# Minibinder mutations against the C. elegans HIF prolyl hydroxylase

A phenylalanine on one strand of the target offered its ring to several aliphatic side chains of the starting binder, while a nearby target strand paired with the binder backbone. The target was the Fe2OG dioxygenase domain of hypoxia-inducible factor prolyl hydroxylase from Caenorhabditis elegans, and the design was a 91-residue minibinder. All structures here were modelled, so every effect on binding is a prediction rather than a measurement.

Target sequence: GRSRAMLAIYPGNGTRYVKHVDNPVKDGRCITTIYYCNENWDMATDGGTLRLYPETSMTPMDIDPRADRLVFFWSDRRNPHEVMPVFRHRFAITIWYMD

Starting binder: NLYNKELLVKLRIPTEIDGIENEVIIDIYKDPESEDDDEEIEVLVRRIENGEAKSVPVEVEVDEETGISRYFFDPDNVPEDGKERIVRSRR

Folding the sequences together gives this model.
């Protein structure tokens, strides 16, 4: 199955999203897909890093939300993640794929 | 009425339906005269079928704790009337 598309817009006022798991029900049958469309993104001034904590890694993985980037990860407890504080409008389109 | 609005993002997203490529177009606009962030963003989602643009229904939810707005749509669900629908993050 496929979810509806979700366009998420962060205001650029230091908004963050706390560390979470998209679908903790697990069994490995849900994939998060995120398409980033933010032109001319400057990590030093704009922030808004997707910080991914894969269960198989001792260190987090930082992914800037620049155009034109597509990110895939299992939605369960294997991939906790957060969005670091952001200082301009940040756009992301998410679709979840489920078995 | 999108004249006098600043286009922030224009996305063309290819889709496949019955093996035929179509496009979903997402336009995000800023009202240059608004100083209120929760009023300045407008979203229009359209689907191109056979050269014709049709508006895609969008639901909006705002998380009051974070200020994050979420716009939900199904790019395969196009209303028959084809009317343009502009959706804002503000109630």
């Amino acid at each position: 199955g496929r979810s509806r598309a979700m366009l998420a817009i962060y205001p650029g006022n230091g908004t963050r999203y706390v560390k979470h798991v998209d679908n903790p029900v697990k069994d490995g049958r849900c994939i998060t897909t995120i398409y980033y469309c933010n032109e001319n993104w400057d990590m030093a001034t704009d922030g808004g890093t997707l910080r991914l904590y894969p269960e198989t890694s001792m260190t987090p993985m930082d992914i800037d939300p620049r155009a034109d980037r597509l990110v895939f990860f299992w939605s369960d407890r294997r991939n906790p993640h957060e969005v670091m504080p952001v200082f301009r409008h940040r756009f992301a389109i998410t679709i979840w794929y489920m078995d | 009425n999108l004249y006098n609005k600043e286009l922030l993002v224009k996305l063309r997203i290819p889709t496949e339906i019955d093996g035929i490529e179509n496009e979903v177009i997402i336009d995000i606009y800023k009202d240059p005269e608004s100083e209120d962030d929760d009023e300045e963003i407008e979203v229009l989602v359209r689907r191109i079928e056979n050269g014709e643009a049709k508006s895609v229904p969008v639901e909006v939810e705002v998380d009051e704790e974070t200020g994050i707005s979420r716009y939900f749509f199904d790019p395969d669900n196009v209303p028959e009337d084809g009317k343009e629908r502009i959706v804002r993050s503000r109630r």

Each mutant was made from, and compared with, the best design so far, called the template. All mutations were in the binder.

## 1. I68W/R70L

On the binder's pairing strand, I68 lay against target Y10 and T15, and R70 against target M6. The mutant came out behind in the prediction. W68 kept the isoleucine's partners and L70 added target A8, but binder T66 lost its hydrogen bond to target T15. The bulky indole may have disturbed the adjoining loop, although neither mutation was tested alone.

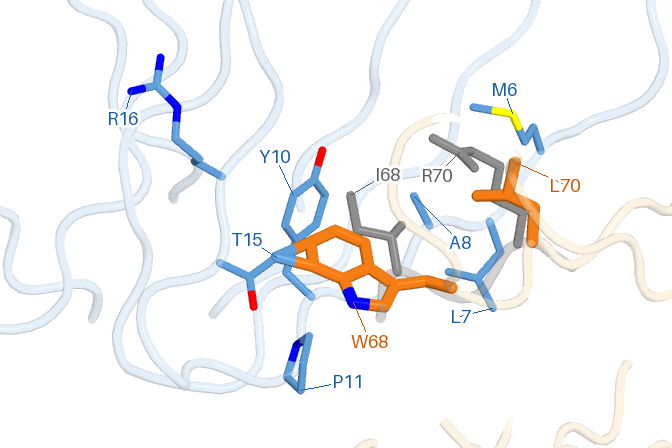
I68W/R70L near target M6, A8, Y10 and T15, with old side chains in gray, new ones in orange and target residues in blue. Only one of the repeated predictions is pictured each time, with dashes for its possible hydrogen bonds; a bond that most other predictions lack is treated as absent in the text.

## 2. E59D/S69R

Binder E59 formed a salt bridge with target R4, and S69 was hydrogen-bonded to target I9, backbone to backbone. Predicted affinity was essentially unchanged. The shorter D59 still reached R4, and R69 kept the backbone bond, which plausibly explained the tolerance.

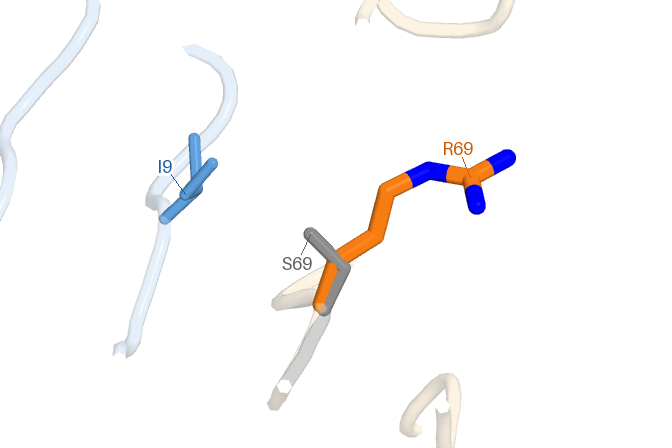
S69R beside target I9.

## 3. E40D/I41V

Binder E40 had no lasting contact with the target, while I41 rested on target H89. The prediction placed this mutant about level with the template. D40 also stayed clear, and V41 only grazed target I9 and H89, suggesting that the packing at position 41 contributed little here.

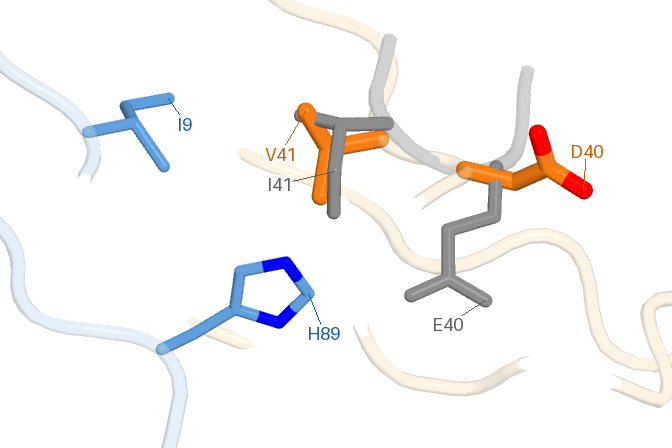
E40D/I41V with target I9 and H89.

## 4. I68V/S69R

Binder I68 touched target Y10 and T15, and S69 paired with the backbone of target I9. Predicted affinity held steady. V68 kept Y10 but no longer reached T15, and R69 preserved the pairing. Side-chain contact with T15 therefore seemed dispensable.

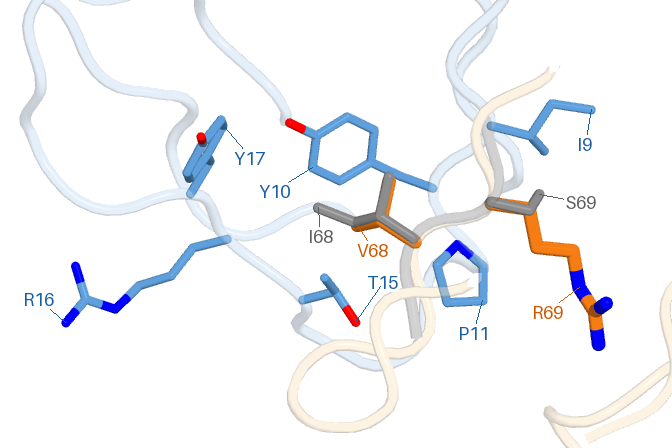
I68V/S69R near target I9, Y10 and T15.

## 5. R70M/F72L

Binder R70 lay along target M6, and F72 covered target R4 and M6. The mutant came out neither ahead nor behind in the prediction. M70 and L72 retained the same partners, so this face apparently needed nonpolar carbon more than a positive charge or an aromatic ring.

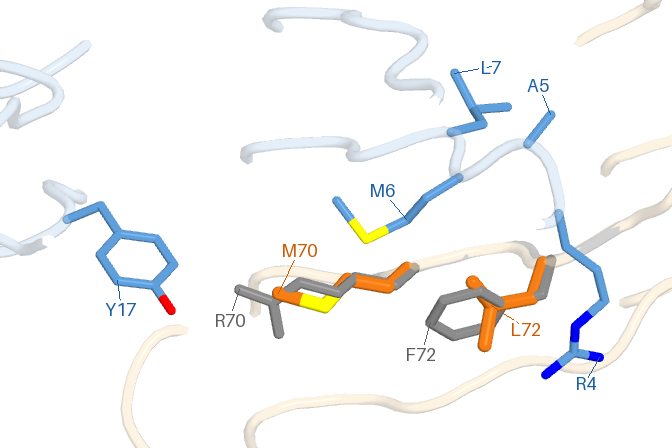
R70M/F72L against target R4 and M6.

## 6. V43D/D76Y

Binder V43 touched target L7, and D76, in a loop, formed a salt bridge with target R2. Together the mutations were predicted to weaken binding. D43 made no stable contact, and Y76 only brushed R2. Packing also shifted elsewhere: binder I28 lost target L7, for example, while binder I17 gained target H89 and F91. Putting a charge beside a leucine and removing one beside an arginine could each have been costly.

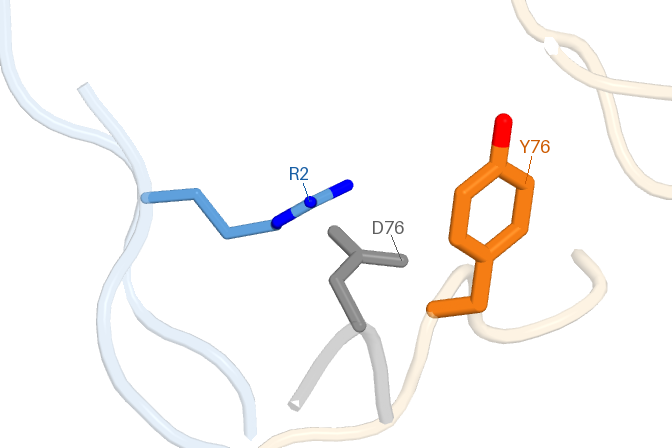
D76Y beside target R2.

## 7. F73L/D74F

Binder F73 both touched target A5 and paired with its backbone, while D74 formed a salt bridge with target R2. Predicted affinity fell. L73 kept both interactions with A5, but F74 found no regular partner. Binder E59 also lost its bridge to target R4, and binder I28 lost target I9. Weaker charge pairing was the likeliest cause, though the smaller side chain at 73 may have contributed.

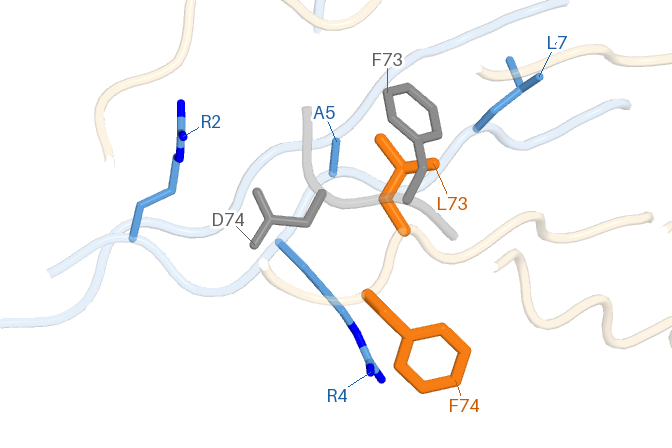
F73L/D74F near target R2, R4 and A5.

## 8. R70F/Y71I

Binder R70 contacted target M6, and Y71 paired with the backbone of target L7 while its ring lay on L7 and I9. Predicted affinity stayed about the same. F70 reached target A8 as well as M6, and I71 preserved the tyrosine's contacts, although binder I41 and V43 lost theirs. A branched aliphatic side chain seemed an adequate substitute for the ring at 71.

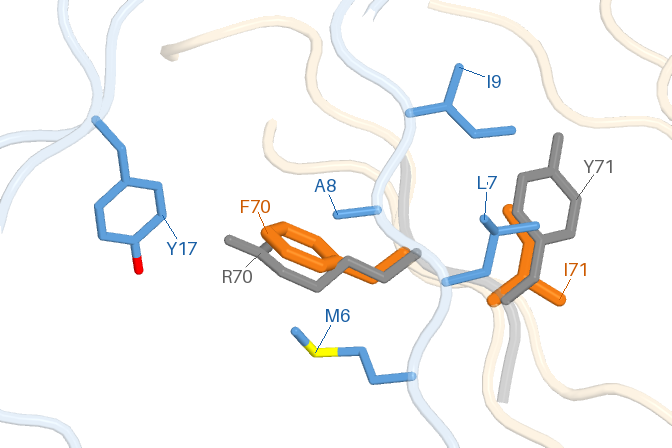
R70F/Y71I over target M6, L7, A8 and I9.

## 9. L11Q/F72L

Binder L11 sat against target Y35 and C37, and F72 against target R4 and M6. The pair had no clear effect on predicted binding. Q11 hydrogen-bonded to Y35 and touched target I93 instead of C37, while L72 kept its partners and binder P75 met target A5. Position 11 could apparently accommodate a polar group that found a partner.

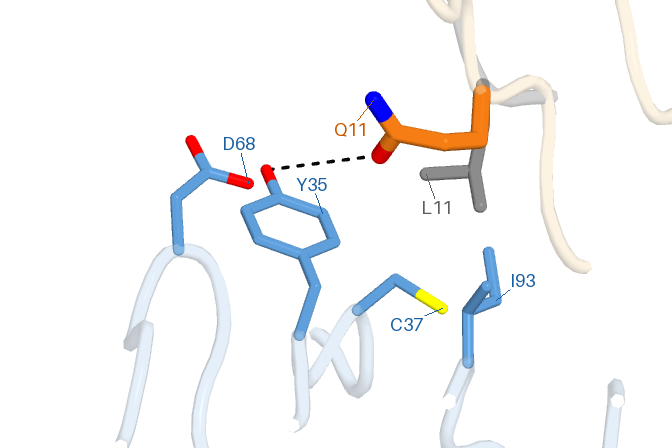
L11Q near target Y35, C37 and I93.

## 10. L11K/I28W

Binder L11 contacted target Y35 and C37, while I28 occupied the hydrophobic patch of target L7, I9 and F91. This mutant came out ahead in the prediction and became the template. K11 stayed on C37 and formed salt bridges with target E39 and D68. W28 moved to target H89, and binder I26 took over the patch. Both the charge pairing and the broader hydrophobic coverage could have helped, but their shares could not be separated.

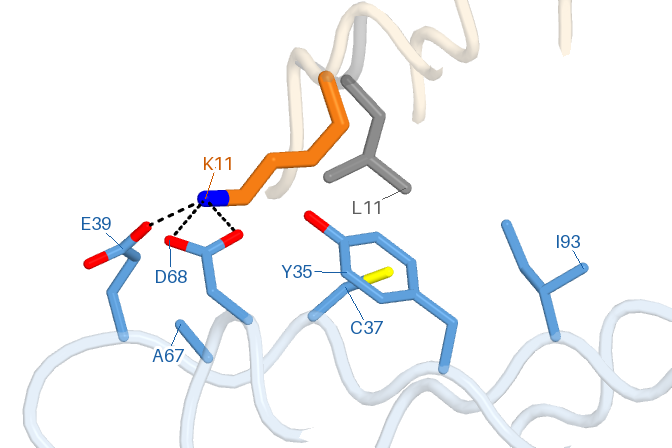
L11K with target Y35, C37, E39 and D68.

## 11. I26M/G67M

Binder I26 covered target L7, I9 and F91, and G67 lay just within reach of target I9 and P11. Predicted affinity decreased. M26 lost I9, and M67 made no more contact than the glycine had. Binder V9 and V43 also left target F91 and L7, respectively, although new hydrogen bonds appeared to target H89 and Y97. The flexible methionine may have filled the patch less well, or replacing glycine may have strained the strand.

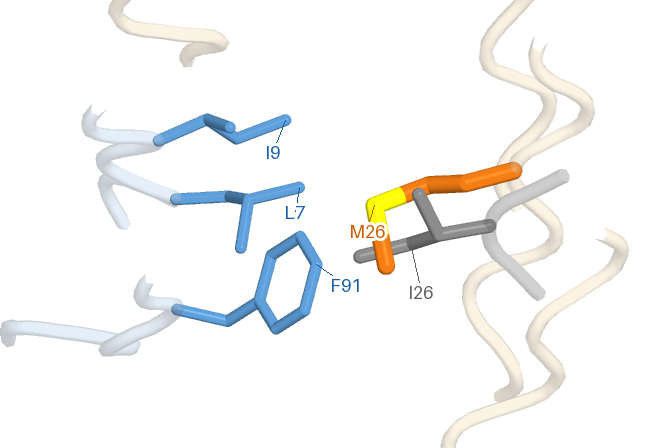
I26M over target L7, I9 and F91.

## 12. I26Y/W28V

Binder I26 rested on target L7, I9 and F91, and W28 on target H89. The change was predicted to weaken binding. Y26 kept F91 and hydrogen-bonded to the backbone of target C37 but abandoned L7 and I9, while V28 only skimmed H89 and F91. The new polar bond probably did not repay the lost packing.

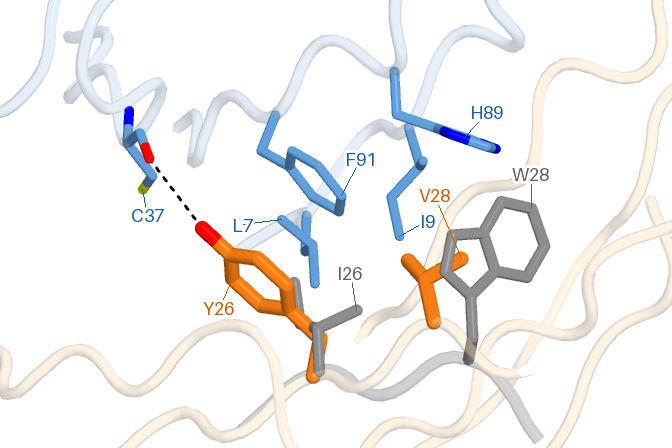
I26Y/W28V among target L7, I9, C37, H89 and F91.

## 13. W28F/F72Y

Binder W28 leaned on target H89, and F72 on target R4 and M6. Predicted affinity fell sharply. Y72 kept the same partners, but F28 settled on target L7, I9 and F91, and binder I26 lost that whole patch. This suggested that tryptophan had favored a pose with room for I26, though the added hydroxyl at 72 could not be ruled out as a cause.

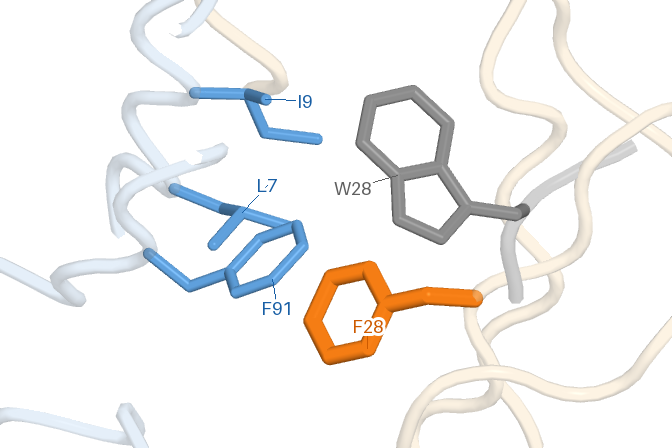
W28F near target L7, I9 and F91, with the old binder laid onto the new pose.

## 14. Y71M/F73Y

Binder Y71 touched target L7 and I9 and F73 touched target A5, each also taking part in the backbone pairing. The mutant roughly tied with the template in the prediction. M71 and Y73 kept all these interactions, although binder I26 slipped off target I9. Both positions seemed to accept other sizeable, mostly nonpolar side chains.

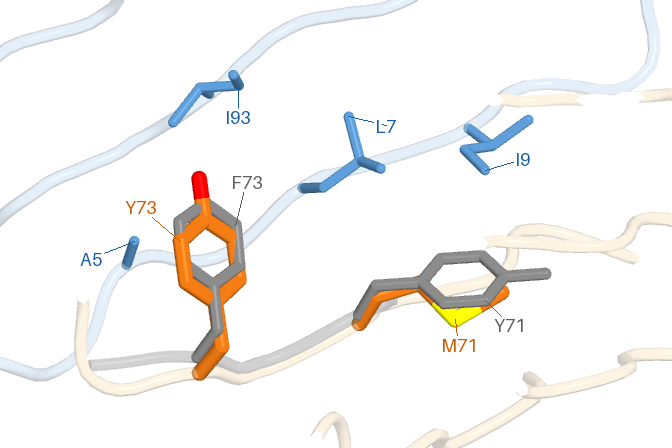
Y71M/F73Y along target A5, L7 and I9.

## 15. W28L/S69T

Binder W28 contacted target H89, and S69 paired with the backbone of target I9. The mutant came out behind in the prediction. T69 kept the pairing, but L28 touched only target F91, and binder I26 again lost target L7, I9 and F91. As with phenylalanine, a smaller residue at 28 appeared to pull I26 out of the interface, although T69 may also have mattered.

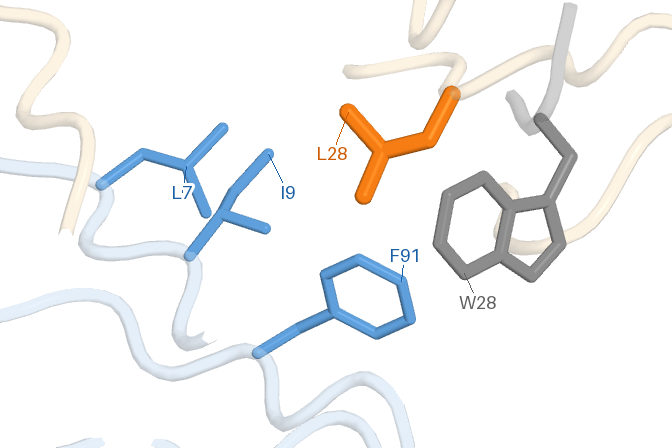
W28L near target L7, I9 and F91, with the old binder laid onto the new pose.

## 16. S69H/F72L

Binder S69 bonded to target I9 through its backbone, and F72 lay on target R4 and M6. Predicted affinity rose, and both mutations were carried into the template. H69 and L72 kept the same contacts, while binder D18 gained a hydrogen bond to target Y97 and binder I68 reached target Y17. Local contacts did not explain the gain, which may have reflected a small shift in pose. F72L had appeared in neutral mutants 5 and 9, hinting at a role for H69 without isolating it.

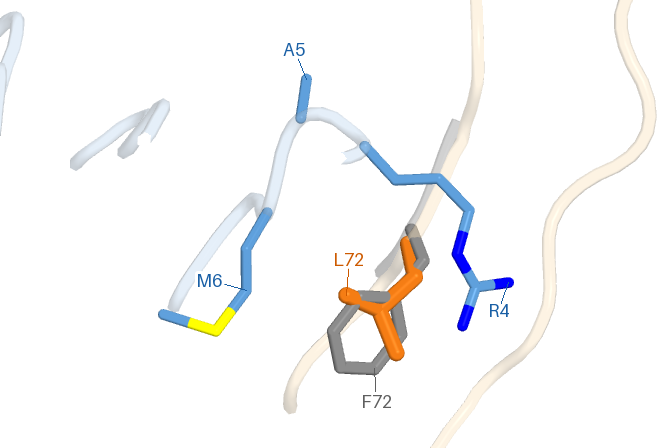
F72L beside target R4, A5 and M6.

## 17. K11L/H69S

In the new template, binder K11 hydrogen-bonded to the backbone of target C37 and lay against C37 and F91, while H69 paired with target I9. Restoring both starting residues decreased predicted affinity. L11 touched only target Y35, S69 kept the pairing, and binder W28 lost a contact with target P11. Leucine could not donate the lysine's hydrogen bond, which was one likely cost, but losing the histidine may have been another.

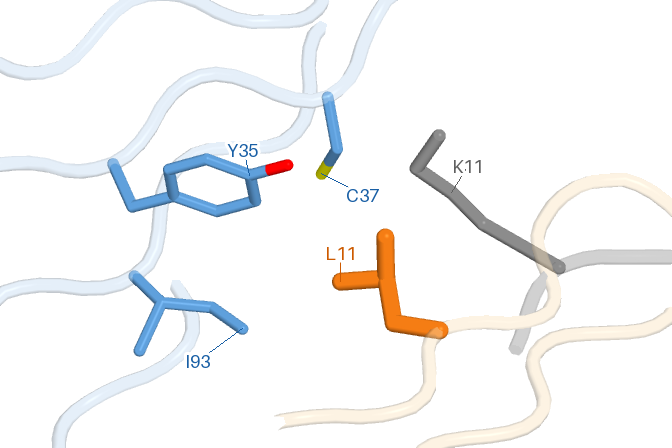
K11L near target Y35, C37 and I93, with the old binder laid onto the new pose.

## 18. I17L/Y71A

Binder I17 contacted target R2 and I95, and Y71 covered target L7 and I9 while pairing with the L7 backbone. The mutant came out far behind in the prediction. L17 had no persistent contact, and A71 kept L7 but could not reach I9. Binder K11 also traded target C37 and F91 for salt bridges with target E39 and D68. Since isoleucine and methionine had been tolerated at 71, alanine probably left a cavity, though the lost packing at 17 could have been just as important.

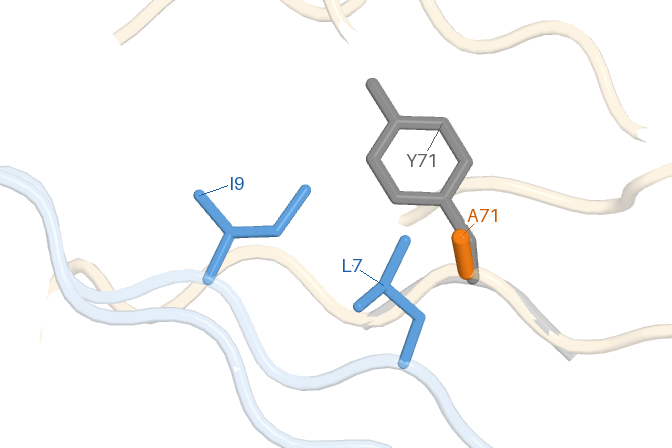
Y71A beside target L7 and I9.

## The final design

The best design was mutant 16, carrying L11K/I28W/S69H/F72L. It came out ahead of the starting binder in the prediction, and its interface was modelled with confidence.

Final binder: NLYNKELLVKKRIPTEIDGIENEVIIDWYKDPESEDDDEEIEVLVRRIENGEAKSVPVEVEVDEETGIHRYLFDPDNVPEDGKERIVRSRR

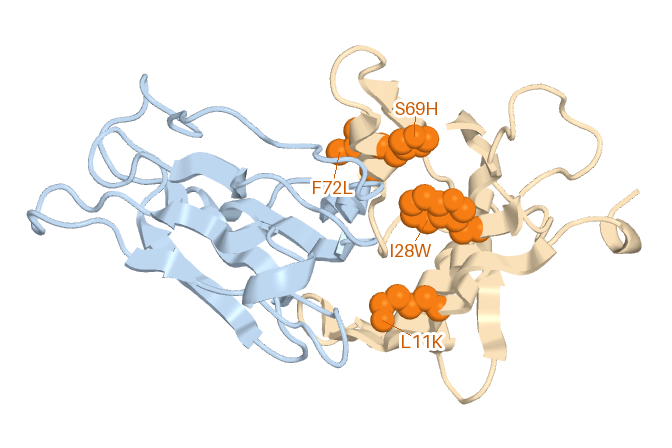
The final complex, with the target in pale blue, the binder in pale orange and the side chains that differ from the start as orange spheres.

## What the target wanted

The predictions favored a binder strand whose backbone at 69, 71 and 73 paired with target I9, L7 and A5. Binder position 71 suited a substantial hydrophobic side chain, such as tyrosine, isoleucine or methionine. Positions 70, 72 and 73 accepted several side chains with ample nonpolar surface, and histidine accompanied the best result at 69.

Beside that strand, the predictions favored binder I26 on target L7 and F91, together with W28, which finally spanned target I9, P11, H89 and F91. They also favored lysine at binder 11, near target C37, and keeping binder I17 against target R2 and I95. Acidic residues at binder 59, 74 and 76 complemented target R4 and R2.

Because mutations came in pairs, individual costs remained uncertain. Still, the predictions argued against shrinking binder W28 or Y71, replacing I26 with methionine or tyrosine, placing tryptophan at 68 or a charge at 43, and exchanging the aspartates facing target R2 for aromatic residues.